User: The target is a DNA-binding transcriptional regulator of the ArsR family, from Actinomycetes.

Target sequence: MPSLPQDEVLAVTTPAQFKAMAHPLRQRLLFALGQTPATISQLAGSLSVAKGSVAHHLKVLREAGMVRIGETRQVRGGTEQYYQRAARRFEVPDGLAGPTTALLHAVAEEVVGSPDPMLTVRHLRLTAEQAAEFRGRLQGLVDSLSDAGDGETGYGVLVTMYESG

Starting minibinder: SEELFRRFAKHQKRMLRALERKAKRDPAAKILYKILLENYENGSGGAAAGYGLSEVQLENLFDVFYQVAEEEGIEDMDDVDFEEFLKILFN

All structures and changes in binding here are computational predictions, and none is confirmed by experiment. What does the first trial, E59D/E70T in the binder, do?

Model: E59D/E70T is predicted to destabilize the complex greatly. In the starting design, binder E59 on helix 4 forms a salt bridge with target R26, hydrogen-bonds to H56 and lies against H23, H56 and H57. Binder E70 rests on target A50. Aspartate keeps the charge but is one carbon shorter, so it may not reach those partners, although either replacement could be responsible. The variant has no reliable placement, and the starting design remains the current lead.

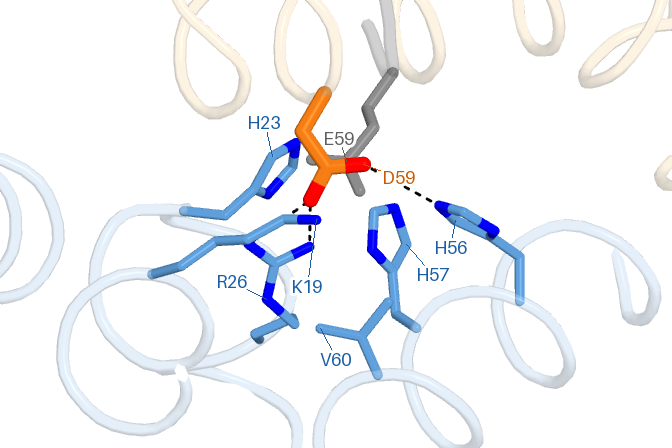
E59D is shown near target H23, R26, H56 and H57, with the old side chain gray, the new one orange and target residues blue. Each close-up shows one of several predicted models, with close polar atoms joined by dashes; some don't hold up in repeat predictions, and the text doesn't count them.

User: What about D63N/E70D?

Model: D63N/E70D scores far below the current lead. Binder D63, also on helix 4, hydrogen-bonds to target S53 and H57. Asparagine has a similar shape but loses the charge and swaps an acceptor oxygen for a donor group, which may suit those partners less well. E70D also shortens the side chain beside target A50. The new contacts are too uncertain to describe.

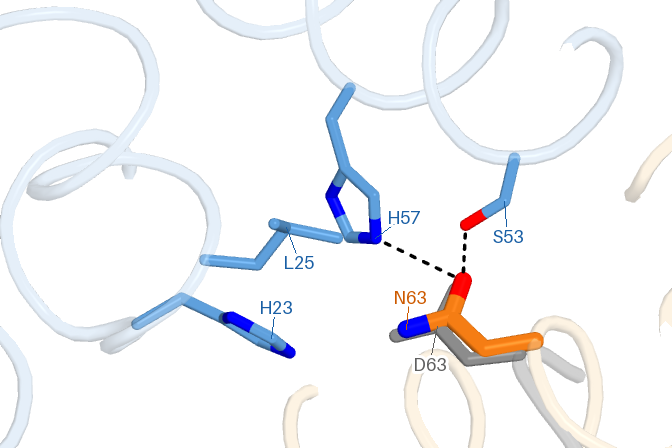
D63N is shown with target H23, L25, S53 and H57.

User: How does E55Q/F62R fare?

Model: It is far inferior by the score, with no dependable bound arrangement. In the current lead, binder E55 makes a salt bridge with target K19, and binder F62 leans on target H56. The pair removes a negative charge and trades an aromatic ring for a positive group, plausibly unwelcome at a site bearing lysines and arginine. The two effects cannot be separated.

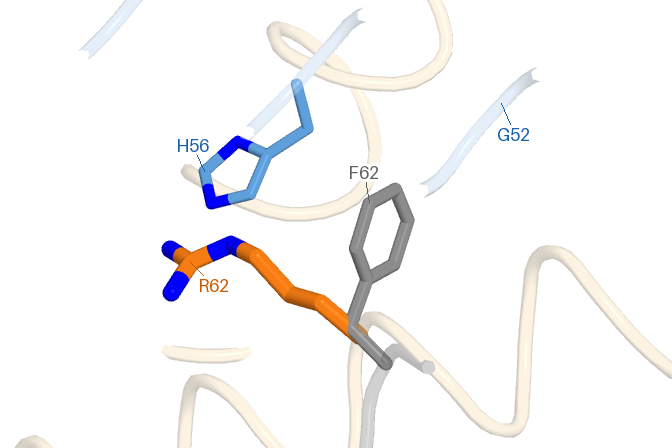
F62R appears beside target G52 and H56.

User: What happens with E55R/E59W/E70Y?

Model: A large destabilization is predicted. The binder gives up the glutamates that pair with target K19 and R26, along with the one beside A50. Arginine could repel target K19, and bulky tryptophan cannot reproduce a carboxylate's polar bonds. These are inferences, since the variant's position on the target is unresolved.

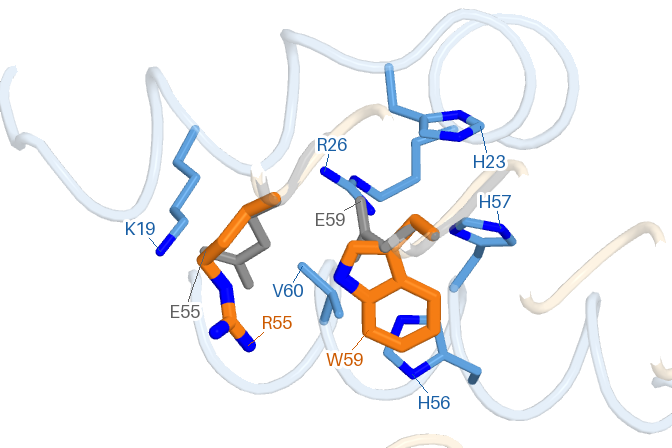
E59W and E55R are overlaid on the earlier design's pose, near target K19, H23, R26 and H56.

User: And D63Y/Q67V?

Model: This pair falls far below the current lead by the score. Binder Q67 only grazes target A50, whereas binder D63 bonds to target S53 and H57. Putting a large ring in place of that small acid seems the likelier cause, but there is no trustworthy model of the new contacts.

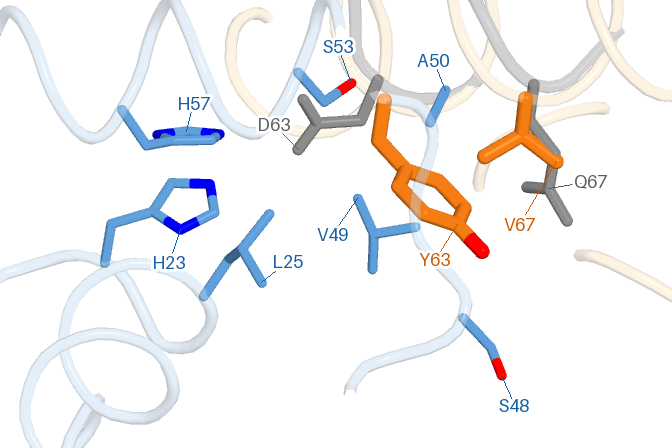
D63Y and Q67V are overlaid on the earlier pose, beside target A50, S53 and H57.

User: What does E55H/D63E do?

Model: E55H/D63E is predicted to destabilize the complex. Histidine removes the acid facing target K19, while glutamate keeps the charge facing target S53 and H57 but adds a carbon. No clear binding geometry emerges. Length may matter as well as charge at binder position 63, though E55H could contribute.

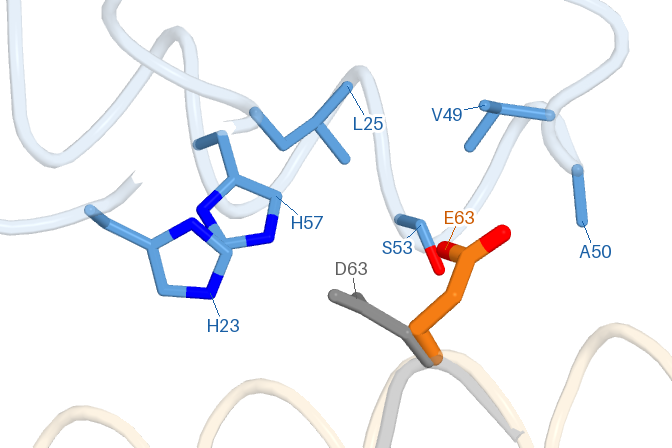
D63E is superimposed on the earlier pose, near target H23, S53 and H57.

User: How does F62L/E70I compare?

Model: By the score, it is far inferior. Leucine stays hydrophobic but lacks the flat face that binder F62 offers target H56. Isoleucine puts a branched, nonpolar group where binder E70 meets target A50. Either change might spoil the fit, and the variant cannot be placed with confidence.

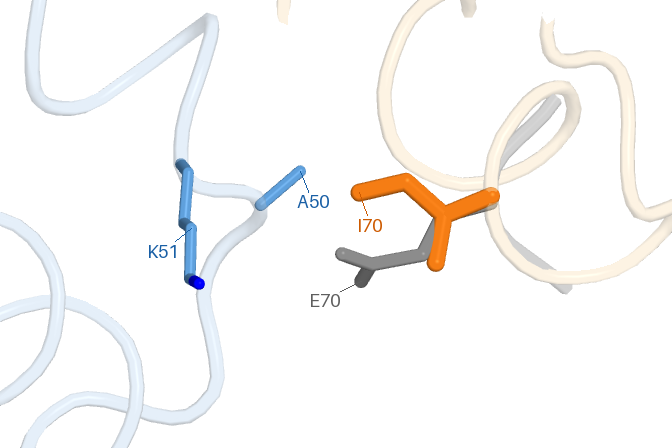
E70I is overlaid on the earlier pose, next to target A50 and K51.

User: What is the result for N60H/D63Q/Y66L?

Model: The combination is predicted to destabilize the complex severely. In the current lead, binder N60 hydrogen-bonds to target H23, binder D63 to target S53 and H57, and binder Y66 covers target G52. Larger side chains at 60 and 63 could misalign those bonds, but without a settled pose no single replacement can be blamed.

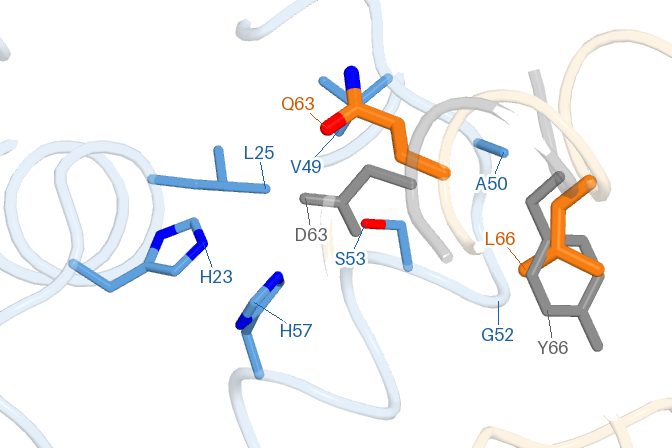
D63Q and Y66L are shown with target A50, G52, S53 and H57.

User: And E59Q/Y66K?

Model: It scores far below the current lead, and its docking is uncertain. Glutamine has the reach of binder E59 but cannot form its salt bridge with target R26. Lysine adds a positive charge where tyrosine lies over target G52, next to K51. Both make the binder more positive, which may be unfavorable here.

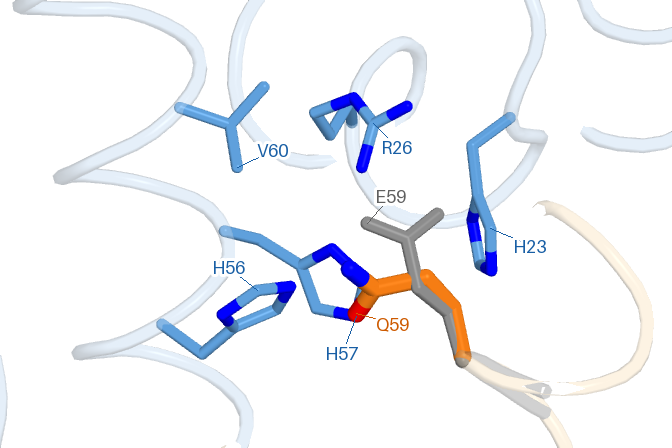
E59Q is superimposed on the earlier pose, among target H23, R26, H56 and H57.

User: What comes of Y66M/F82Y?

Model: Y66M/F82Y is predicted to stabilize the complex greatly and becomes the current lead. Where binder Y66 sits on target G52, methionine only brushes A50, G52 and S53. On binder helix 5, Y82 keeps phenylalanine's contact with target H56. The new contacts arise elsewhere: binder F62 now also meets target G52, and binder Q67 hydrogen-bonds to the backbone of target A50. A slimmer, flexible methionine may let helix 4 settle more snugly, but neither replacement is tested alone.

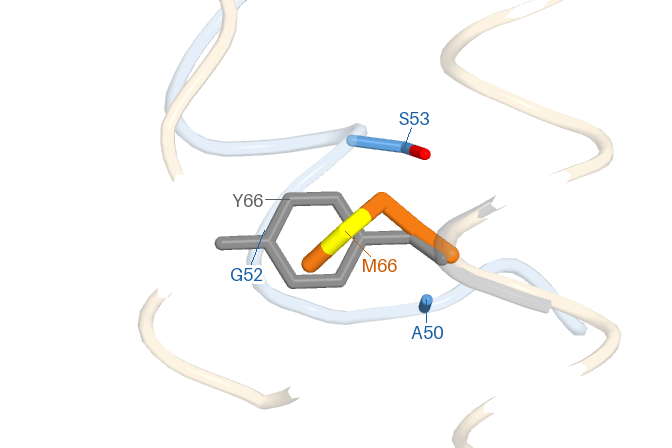
Y66M is shown beside target A50, G52 and S53.

User: What does K13P/V56N/K87E do?

Model: It is superior by the score and becomes the current lead, carrying Y66M/F82Y with it. Binder V56 on helix 4 only skims target A22 and H23, whereas asparagine hydrogen-bonds to the A22 backbone and nestles against H23. Binder positions 13, on helix 1, and 87, on helix 5, have no lasting target contact before or after. The new bond is a plausible explanation, but the trial does not isolate it or show that proline, which often disrupts helices, is useful.

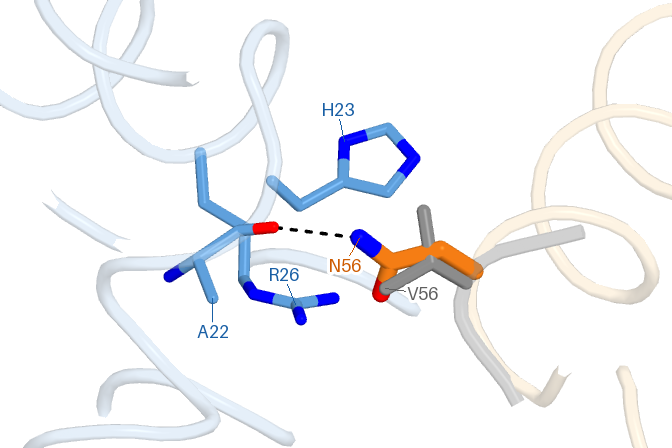
V56N appears with target A22, H23 and R26.

User: How about D26N/K34R/L37K?

Model: It scores below the current lead and is not kept. Binder position 26 lies in a loop, and 34 and 37 lie on helix 2. None engages the target consistently in either design, so the contacts do not explain the result. The added positive charge or an effect on the binder's fold might be involved.

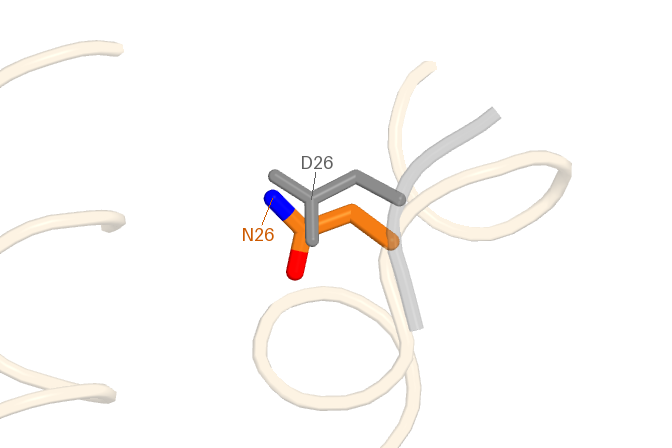
D26N is shown with no target residue near enough to draw.

User: What happens with E59D/D63P?

Model: This pair is predicted to destabilize the complex strongly, leaving no credible pose. Aspartate shortens the binder's reach toward target R26 and H56. Proline removes the group that bonds to target S53 and H57 and, lacking a backbone amide hydrogen, may also distort binder helix 4 within the interface.

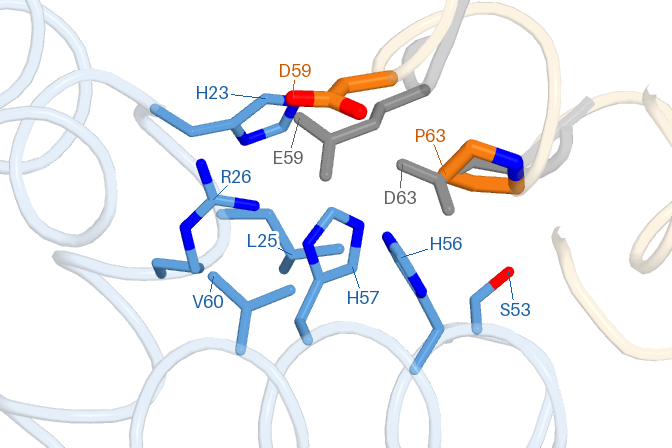
E59D and D63P are overlaid on the earlier pose, near target R26, S53, H56 and H57.

User: How does N56F/E59H/M66T fare?

Model: It is far inferior to the current lead by the score. Phenylalanine cannot make the side-chain bond from binder N56 to target A22, and histidine lacks the negative charge that pairs with target R26. Threonine, replacing the methionine near target G52, is less suited to a helix. Any of these could matter, as the bound arrangement is undetermined.

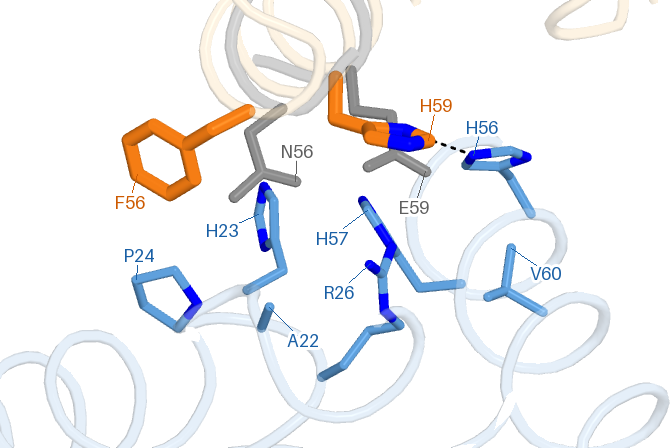
E59H and N56F are shown among target A22, H23, R26 and H56.

User: And E55N/N60D?

Model: E55N/N60D scores about level with the current lead, which stays in place. Binder N55 loses the salt bridge and makes only glancing contact with target K19, while binder D60 preserves the hydrogen bond to target H23. Either that salt bridge is dispensable, or the new acid at 60 offsets its loss, since net charge is unchanged.

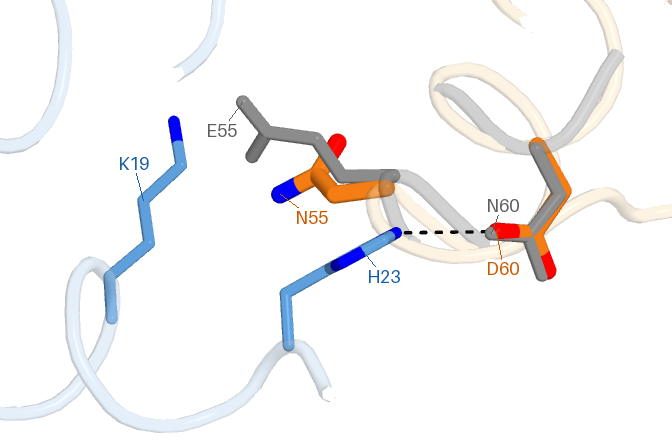
E55N and N60D appear with target K19 and H23.

User: Which design is best overall?

Model: The design carrying K13P/V56N/Y66M/F82Y/K87E scores far above the start and has a confidently predicted interface.

Final sequence: SEELFRRFAKHQPRMLRALERKAKRDPAAKILYKILLENYENGSGGAAAGYGLSENQLENLFDVFMQVAEEEGIEDMDDVDYEEFLEILFN

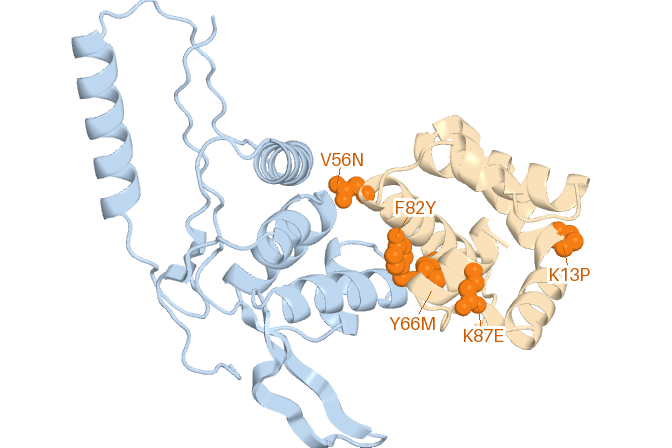
The whole final complex is shown with the target pale blue, the binder pale orange and side chains that differ from the start as orange spheres.

User: What does this target want from a binder?

Model: The predictions favor an acidic, hydrogen-bonding face on binder helix 4. At its center, glutamate at 59 reaches target R26 and H56, and aspartate at 63 bonds to target S53 and H57. Every variant that changes either scores lower, even with conservative replacements, though always alongside other changes.

Around that center, they favor asparagine at binder 56 for the backbone of target A22, and asparagine or aspartate at 60 for target H23. Aromatic rings at binder 62 and 82 meet target H56, and flexible methionine at 66 is favored together with tyrosine at 82. Binder E70 is retained against target A50. Binder E55 pairs with target K19, but asparagine is tolerated there in company with N60D.

The predictions argue against shortening or neutralizing the acid at binder 59, resizing or neutralizing the one at 63, putting proline in the interface helix, and adding positive charge to the binding face.